# Shaping an antibody against small, acid-soluble spore protein I

The target is small, acid-soluble spore protein I, a short protein from bacterial spores. The site on it is mostly helical and mixes nonpolar, polar and charged side chains.

Target sequence: MDLNLRHAVIANVTGNNQEQLEHTIVDAIQSGEEKMLPGLGVLFEVIWQHASESEKNEMLKTLEGGLKPAE

The binder is an antibody Fv, made of a heavy and a light variable domain.

Starting design: VH: EVQLVESGGGLVQPGGSLKLSCAASGFTFSNYNMNWVRQAPGKGLEWVARIESELFNYDTYYADSVKDRFTISRDDSKNTAYLQMNNLKTEDTAVYYCARDRGFSTSSIEYWGQGTLVTVSS VL: QTVVTQEPSLTVSPGGTVTLTCGSSTGAVTTSNLPNWVQQKPGQAPRGLIGSTRYRYSGTPARFSGSLLGGKAALTLSGVQPEDEAEYYCLLRYGNVQVFGGGTKLTVL

Predicted starting complex, target first:
Amino acid sequence: MDLNLRHAVIANVTGNNQEQLEHTIVDAIQSGEEKMLPGLGVLFEVIWQHASESEKNEMLKTLEGGLKPAE
Amino acid sequence: EVQLVESGGGLVQPGGSLKLSCAASGFTFSNYNMNWVRQAPGKGLEWVARIESELFNYDTYYADSVKDRFTISRDDSKNTAYLQMNNLKTEDTAVYYCARDRGFSTSSIEYWGQGTLVTVSS
Amino acid sequence: QTVVTQEPSLTVSPGGTVTLTCGSSTGAVTTSNLPNWVQQKPGQAPRGLIGSTRYRYSGTPARFSGSLLGGKAALTLSGVQPEDEAEYYCLLRYGNVQVFGGGTKLTVL
């Protein structure tokens, strides 16, 4: 397959504002479909690559908290 | 500007066939899923079929009412989606719209064409 | 056979508030049904308003809001304008297929 997954996902959402990006992320999550996961991964990669160290730390705190076993 | 233009509608006898086209412009067609939705005269909307983008391996899905008679397809090099309709019945008489969703998202039907009329009558 | 049910018609005065609902024969509507709302004015092609329960598409006026209410998807119009007189369809997802409701004719008097 000649498709570059990263480029296809980024092209799909380029130019979207925050509300449109939120809609895309929420739609993918709420669909529950496994085929959406690579696209969500690409979006997270873009977020990570453009985040400040402070923003990365906050994201990691949130992720760690979300991965803790249910109490 | 996103544009979707349907064509290929017309008058056909029961048991006949037609092929509809949806010419797309204003966006990278290969990144988006495409849908067909129909509306019988004076009635509501009925989802007919979806073909997914290259990202999702061009998978196709159909409403039960048209399964095995209709085939959705696409040609990304021509920015065009198609609906092949075989063994047409009078209840298939409708305006047929093509509609784009987000490709990466499979549930957000955002943009619609103006429709093409198919009349199935003896 | 999955049926998506909407009020056949509703009437509202200009400036008023109205809520349209969208129920499913399979049970409560959830976010996993990814409710969409579509507007169609007489003689015109449909236009998407809201996807994934509450997210307005570009160009959808802020007076339109989407939600889940009492096990149904809901479209609320606040401060209704005469140009909102139209038919409104909800669309629910079930696995790989989608089903439209029968539509609600909204009259603005």
């Amino acid at each position: 397959m000649d498709l570059n997954l990263r480029h296809a996902v980024i092209a799909n959402v380029t130019g979207n504002n925050q509300e449109q990006l939120e809609h895309t992320i929420v739609d993918a999550i709420q669909s529950g479909e496994e085929k959406m996961l690579p696209g969500l991964g690409v979006l997270f990669e873009v977020i990570w690559q453009h985040a400040s160290e402070s923003e990365k730390n906050e994201m990691l705190k949130t992720l760690e908290g979300g991965l803790k076993p249910a109490e | 500007e996103v544009q979707l233009v349907e064509s290929g509608g017309g008058l056909v006898q029961p048991g006949g066939s037609l092929k509809l086209s949806c010419a797309a412009s204003g966006f990278t067609f290969s990144n988006y899923n495409m849908n067909w939705v129909r509306q019988a005269p004076g009635k509501g909307l009925e989802w007919v079929a979806r073909i997914e983008s290259e990202l999702f391996n061009y998978d196709t899905y159909y409403a039960d009412s048209v399964k095995d008679r209709f085939t959705i397809s696409r040609d990304d090099s021509k920015n065009t989606a198609y609906l092949q309709m075989n063994n047409l019945k009078t209840e298939d008489t409708a305006v047929y719209y093509c509609a784009r969703d987000r490709g990466f998202s499979t549930s957000s039907i955002e943009y619609w064409g103006q429709g093409t009329l198919v009349t199935v009558s003896s | 056979q999955t049926v998506v049910t909407q009020e056949p018609s509703l009437t509202v005065s200009p400036g008023g508030t109205v809520t349209l609902t969208c129920g499913s024969s399979t049970g409560a509507v959830t976010t996993s049904n990814l409710p969409n709302w579509v507007q169609q004015k007489p003689g015109q092609a449909p236009r998407g308003l809201i996807g994934s329960t509450r997210y307005r598409y570009s160009g959808t006026p802020a007076r339109f809001s989407g939600s889940l209410l009492g096990g149904k998807a809901a479209l609320t119009l606040s401060g209704v304008q005469p140009e909102d007189e139209a038919e409104y369809y909800c669309l629910l997802r079930y696995g790989n297929v989608q089903v439209f409701g029968g539509g609600t004719k909204l009259t603005v008097l």

All structures and binding outcomes here come from computation, and none has been measured. Binder residues carry the prefix H: or L: for the heavy or light chain, while target residues have no prefix. Numbering runs sequentially along each chain and follows no antibody scheme. Each step makes one or more substitutions in the current lead, the best design so far.

## Step 1: L:L34F + L:S52G + L:Y55N

According to the prediction, L:L34F + L:S52G + L:Y55N makes the binder far worse at holding the target. In the starting design, L:Leu34 in CDR-L1 rests against Gln30 and Ser31. In CDR-L2, L:Ser52 hydrogen-bonds to His23 and Asp27, while L:Tyr55 lies across Glu22, His23 and Val26 and hydrogen-bonds to Glu22.

Glycine removes a hydroxyl, asparagine removes a broad ring, and phenylalanine adds bulk. Any of these could hurt, and the variant has no reliable modelled pose to inspect. The starting design remains the current lead.

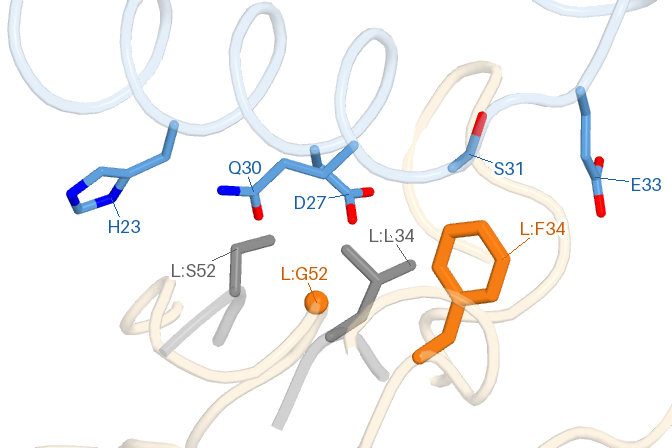
L:L34F and L:S52G near His23, Asp27, Gln30 and Ser31, with old side chains gray, new ones orange and target residues blue. Only one of the repeated predictions is pictured each time, with dashes for its possible hydrogen bonds; the text follows the consensus of the predictions, so the two can differ.

## Step 2: L:S32G

In the L:S32G mutant, predicted binding is preserved. L:Ser32 only grazes Gln30, as does the glycine, so this hydroxyl seems to contribute little. The substitution is not kept.

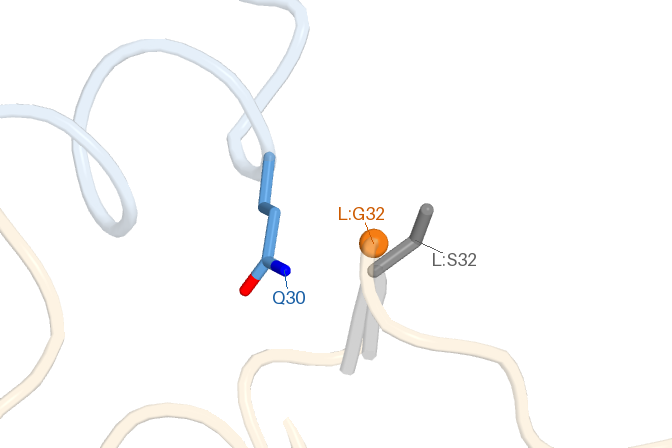
L:S32G beside the target's Gln30.

## Step 3: H:T106N

The H:T106N variant is predicted to bind about as tightly as the current lead. H:Thr106 in CDR-H3 leans on Met36. Asparagine keeps that contact and adds a hydrogen bond to Glu33, but L:Arg93 loses its close fit against the same glutamate. Gain and loss may cancel, and threonine stays.

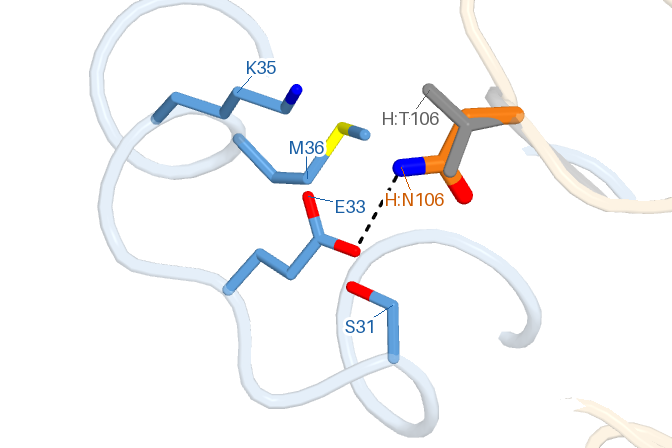
H:T106N with Ser31, Glu33, Lys35 and Met36.

## Step 4: H:Y32D

With H:Y32D introduced, computed affinity holds steady. Both residues at this CDR-H1 position merely brush Asn12. Elsewhere, H:Asn31 settles against Asn12 and H:Leu55 reaches Val9, while the hydrogen bonds from H:Arg102 to Thr24 and from H:Ser108 to Asp27 disappear. It looks like an even trade, and the current lead is unchanged.

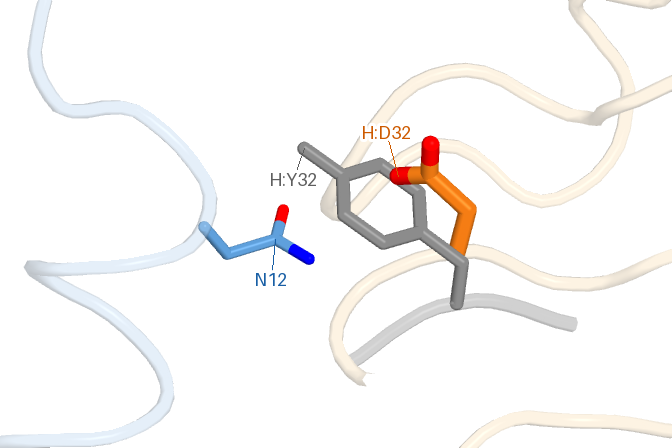
H:Y32D beside the target's Asn12.

## Step 5: L:S58T

L:S58T comes out as affinity-neutral in the prediction. L:Ser58 in CDR-L2 hardly reaches Gln20, whereas threonine hydrogen-bonds to it. L:Arg93 again loses its snug contact with Glu33. A peripheral hydrogen bond competes with water, which may be why this one brings no net gain. Serine stays.

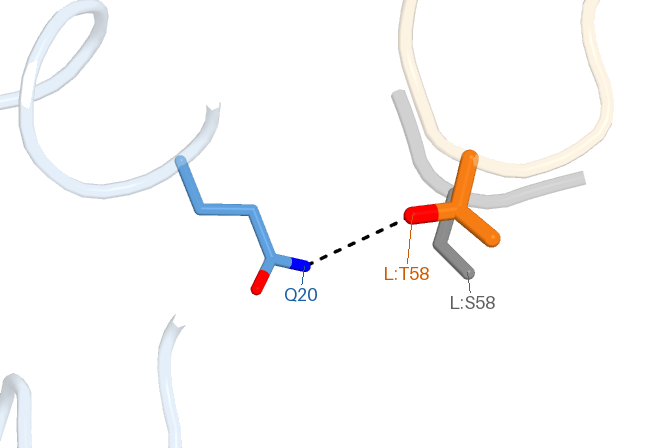
L:S58T beside the target's Gln20.

## Step 6: L:R93L

For L:R93L, the computed binding verdict is unfavorable. L:Arg93 in CDR-L3 lies against Glu33 and forms a salt bridge with it. Leucine, shorter and uncharged, finds no lasting target contact, and H:Thr106 also loses touch with Met36. The acidic Glu33 appears to favor a long, positive partner, and arginine is retained.

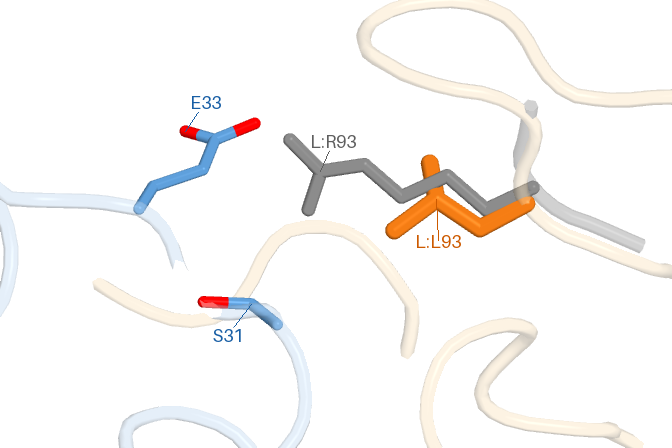
L:R93L with the target's Ser31 and Glu33.

## Step 7: H:S108K

According to the prediction, H:S108K leaves the binder no better or worse at holding the target. H:Ser108 in CDR-H3 hydrogen-bonds to Asp27. The longer lysine instead runs along His23 and bonds to Thr24, while H:Arg102 switches from Thr24 to the Asn12 backbone and L:Arg93 fits less closely against Glu33. The contacts seem reshuffled without benefit, and the substitution is dropped.

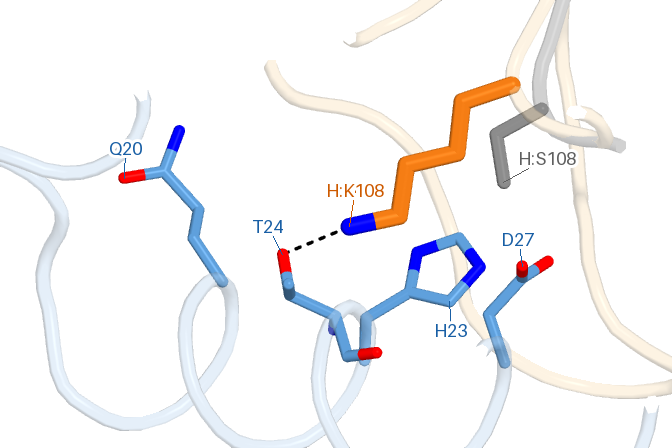
H:S108K with Gln20, His23, Thr24 and Asp27.

## Step 8: L:S52K

In the L:S52K mutant, predicted binding is greatly diminished. A lysine near Asp27 might look attractive, but the small L:Ser52 already hydrogen-bonds to both Asp27 and His23. A long side chain probably cannot fit the same space or reproduce those bonds, although there is no dependable pose to confirm it. Serine stays.

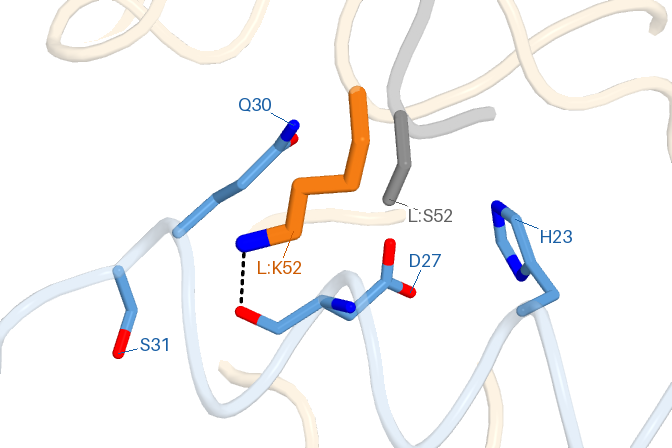
L:S52K with His23, Asp27, Gln30 and Ser31.

## Step 9: L:Y55T + L:R56H

The L:Y55T + L:R56H variant is expected to bind less tightly than the current lead. L:Tyr55 covers Glu22, His23 and Val26, while L:Arg56 has no consistent target contact. Losing the ring is thus the likelier cause, but the substitutions come together and the new pose is uncertain. Neither is kept.

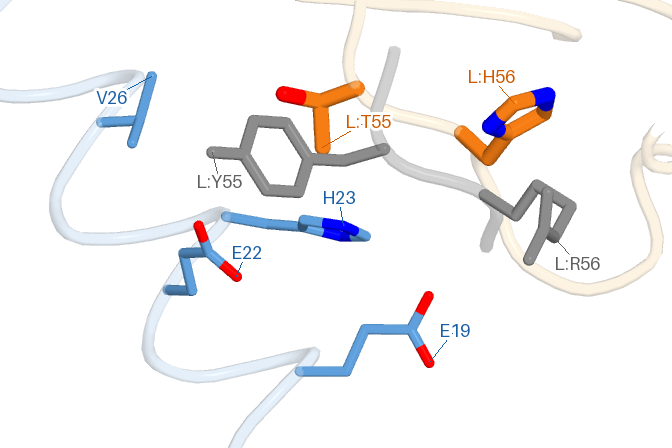
L:Y55T + L:R56H with Glu19, Glu22, His23 and Val26.

## Step 10: H:Y32L + H:F56W + H:R102S

With H:Y32L + H:F56W + H:R102S introduced, modelled affinity falls. In the current lead, H:Tyr32 skims Asn12, H:Phe56 in CDR-H2 sits against Lys35 and Met36, and H:Arg102 in CDR-H3 hydrogen-bonds to Thr24. Tryptophan may crowd its site, or serine may fall short of Thr24. Without a trustworthy pose the cause stays open, and all three are discarded.

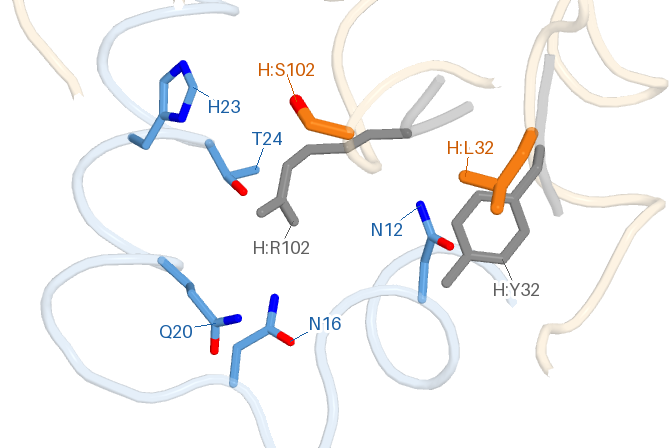
H:R102S and H:Y32L with Asn12, Gln20, His23 and Thr24.

## Step 11: H:L55I + H:R102F

H:L55I + H:R102F is predicted to be affinity-enhancing. In CDR-H2, H:Leu55 touches Leu3 and Leu5, whereas isoleucine meets Leu5, Ala8 and Val9, a nonpolar patch on one helix face. H:Phe102 gives up arginine's hydrogen bond to Thr24 but spreads its ring over Gln20, His23 and Thr24. H:Asn31 also gains contact with Ala8, and H:Phe104 trades Ala28 for Asn12.

Both substitutions plausibly improve the fit, and the credit cannot be divided here. This variant becomes the current lead.

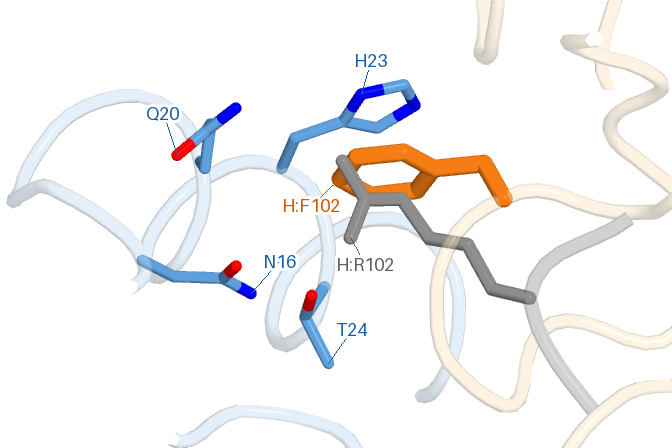
H:R102F with Asn16, Gln20, His23 and Thr24.

## Step 12: L:T31Q + L:G51V

For L:T31Q + L:G51V, the predicted binding verdict is strongly unfavorable. L:Thr31 in CDR-L1 rests on Gln30, and the framework residue L:Gly51 only just reaches His23. Valine adds bulk right beside L:Ser52 and could distort that loop, while glutamine may be too long for threonine's place. No reliable pose emerges to test either idea, and the pair is dropped.

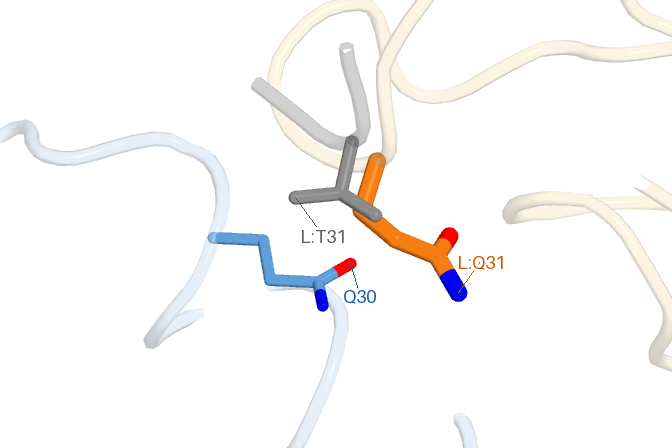
L:T31Q beside the target's Gln30.

## Step 13: H:I55V

According to the prediction, H:I55V makes the binder worse at holding the target. Valine, one carbon smaller, keeps Leu5 but loses Ala8 and Val9. H:Phe104 regains Ala28, evidently without making up the difference. Reach across the nonpolar patch seems to matter, and isoleucine stays.

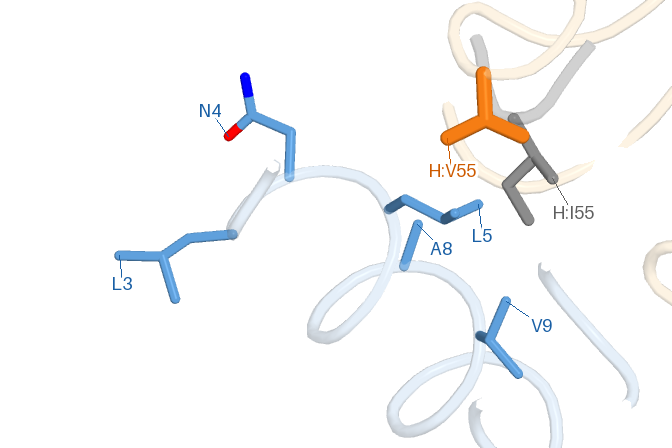
H:I55V with Leu3, Leu5, Ala8 and Val9.

## Step 14: H:F56M + H:F102Y + L:R56S

In the H:F56M + H:F102Y + L:R56S mutant, computed binding is diminished. H:Met56 still meets Lys35 and Met36, H:Tyr102 keeps the ring contacts and adds a hydrogen bond to the Gln20 backbone, and neither L:Arg56 nor L:Ser56 steadily engages the target.

Farther off, H:Asp59 gains a salt bridge and H:Tyr61 a hydrogen bond to Lys35. However, H:Glu52 comes near the similarly negative Glu33, H:Tyr32 loses its hold on Asn12, and L:Arg93 no longer nestles against Ser31. These costs may outweigh the new bonds, though no single substitution can be blamed. The current lead stands.

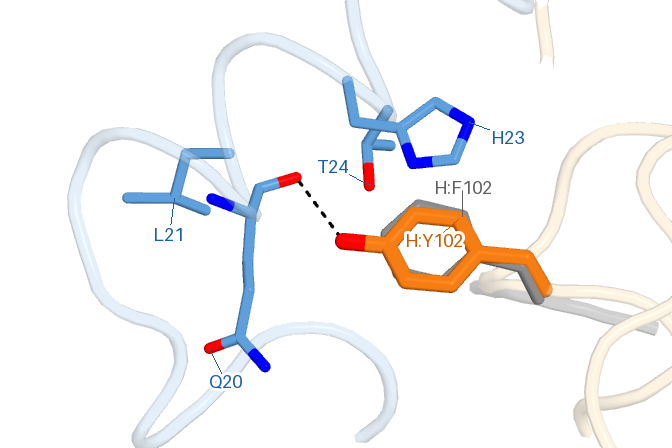
H:F102Y with Gln20, Leu21, His23 and Thr24.

## Step 15: H:F104T + L:Y55F + L:G95S

The H:F104T + L:Y55F + L:G95S variant is predicted to bind more tightly than the current lead. H:Phe104 in CDR-H3 touches Val9, Asn12, Val13, Thr24, Met36, Gly39 and Leu43, and its backbone hydrogen-bonds to Asn12. Threonine simply rests against Asn12, while nearby H:Thr106 gains a hydrogen bond to Glu33. L:Phe55 loses tyrosine's bond to Glu22 but still covers Glu22, His23 and Val26. In CDR-L3, L:Ser95 gives up glycine's faint touch on Glu33.

With so much lost, the contacts do not readily explain the gain. All three substitutions enter the current lead together.

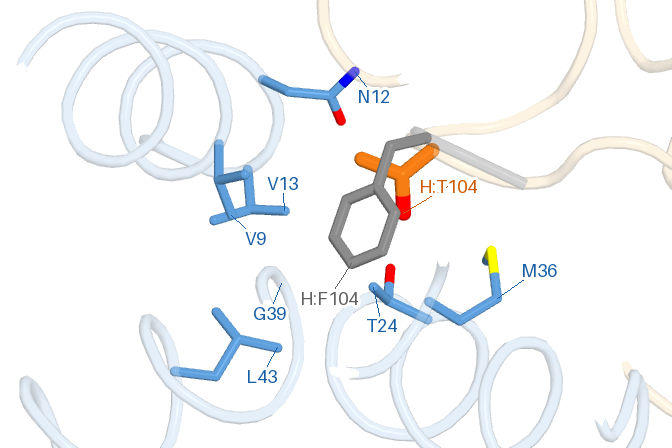
H:F104T with Val9, Asn12, Val13, Thr24, Met36, Gly39 and Leu43.

## Step 16: H:T104V

With H:T104V introduced, predicted affinity falls sharply. Valine has nearly threonine's shape, with a methyl in place of the hydroxyl. It still touches Asn12 and even bonds to it through its backbone, and H:Arg50 moves away from the similarly positive Lys35. Yet the hydrogen bonds from H:Gly103 to Asn12 and from H:Thr106 to Glu33 vanish.

Perhaps a small residue here, lacking phenylalanine's broad contacts, needs the hydroxyl to keep the loop arranged. Threonine stays.

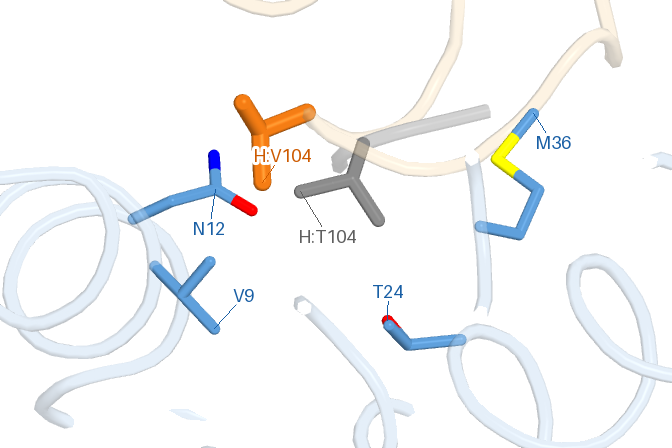
H:T104V with Val9, Asn12, Thr24 and Met36.

## Step 17: H:N31L

H:N31L is computed to be affinity-enhancing. H:Asn31 in CDR-H1 touches Ala8 and hydrogen-bonds to Asn12 through its backbone. Leucine preserves both interactions and also lies against Ala11 and Asn12. A nonpolar side chain likely suits this alanine-bearing helix face better than an amide does. The substitution joins the current lead.

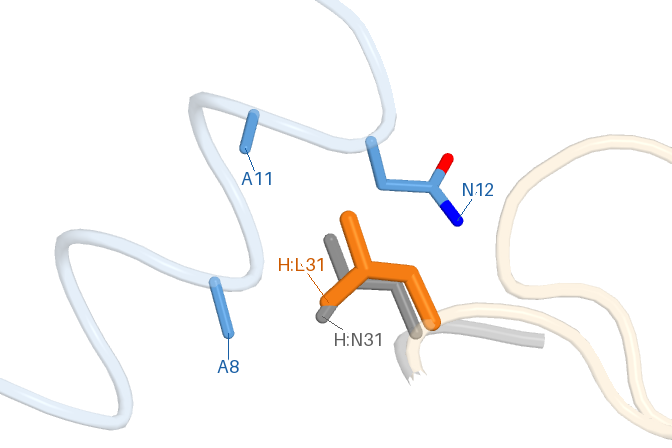
H:N31L with Ala8, Ala11 and Asn12.

## Step 18: H:F102N + H:G103Y + L:S52H

For H:F102N + H:G103Y + L:S52H, the modelled binding verdict is strongly unfavorable. Asparagine removes the H:Phe102 ring from Gln20 and His23. Tyrosine adds bulk where the H:Gly103 backbone bonds to Asn12, and histidine replaces the compact L:Ser52 link to His23 and Asp27. Each could be disruptive, but the variant cannot be placed on the target with confidence. None is carried forward.

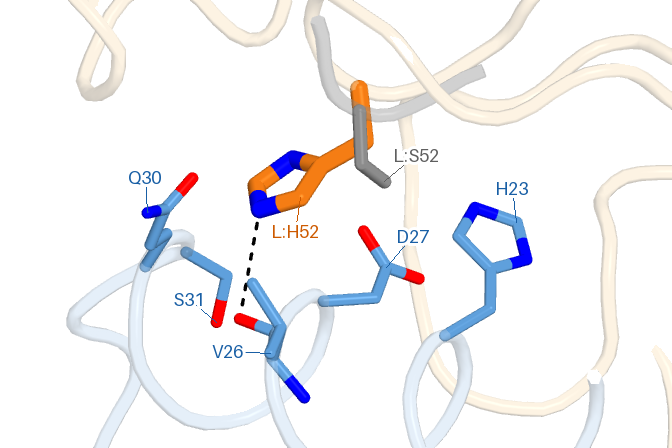
L:S52H with His23, Val26, Asp27, Gln30 and Ser31.

## The resulting design

The best design is the one from step 17, carrying H:N31L + H:L55I + H:R102F + H:F104T + L:Y55F + L:G95S. It is predicted to bind far better than the starting design, and its interface is modelled with confidence.

Final design: VH: EVQLVESGGGLVQPGGSLKLSCAASGFTFSLYNMNWVRQAPGKGLEWVARIESEIFNYDTYYADSVKDRFTISRDDSKNTAYLQMNNLKTEDTAVYYCARDFGTSTSSIEYWGQGTLVTVSS VL: QTVVTQEPSLTVSPGGTVTLTCGSSTGAVTTSNLPNWVQQKPGQAPRGLIGSTRFRYSGTPARFSGSLLGGKAALTLSGVQPEDEAEYYCLLRYSNVQVFGGGTKLTVL

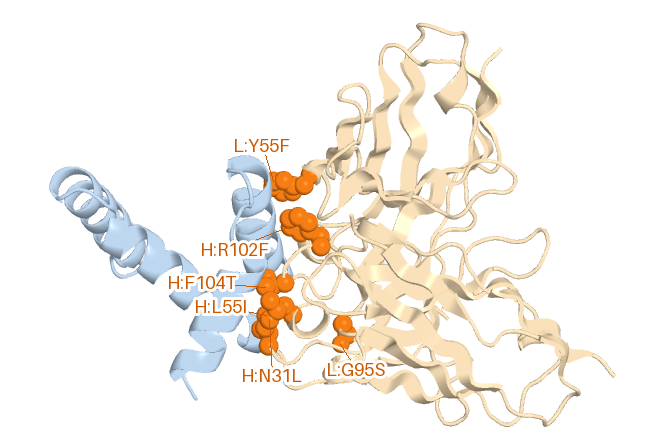
The final complex, with the target pale blue, the binder pale orange and side chains that differ from the start as orange spheres.

## What this target wants from a binder

Along the helix from Leu5 to Asn12, the predictions favor aliphatic side chains with enough reach, as in H:Leu31 and H:Ile55, plus backbone hydrogen bonds to Asn12 from H:Leu31 and H:Gly103. From Gln20 to Val26, the favored designs present aromatic rings at H:Phe102 and L:Phe55, though neither is tested alone.

Small hydroxyl-bearing residues appear to suit the polar positions. L:Ser52, H:Ser105 and H:Ser108 bond to Asp27, H:Thr106 bonds to Glu33, and H:Thr104 sits against Asn12. Opposite charges pair L:Arg93 with Glu33, L:Arg54 with Glu22 and H:Glu52 with Lys35, although only the first is probed directly. H:Phe56 covers Lys35 and Met36, and L:Thr31 and L:Leu34 meet Gln30.

The predictions argue against replacing L:Ser52, since every variant that does so fares far worse. They also disfavor leucine in place of L:Arg93, valine in place of H:Ile55 or H:Thr104 and, less certainly, removing the ring of L:Phe55. An added hydrogen bond is no guarantee of better predicted binding, so weigh it against what the neighboring residues give up.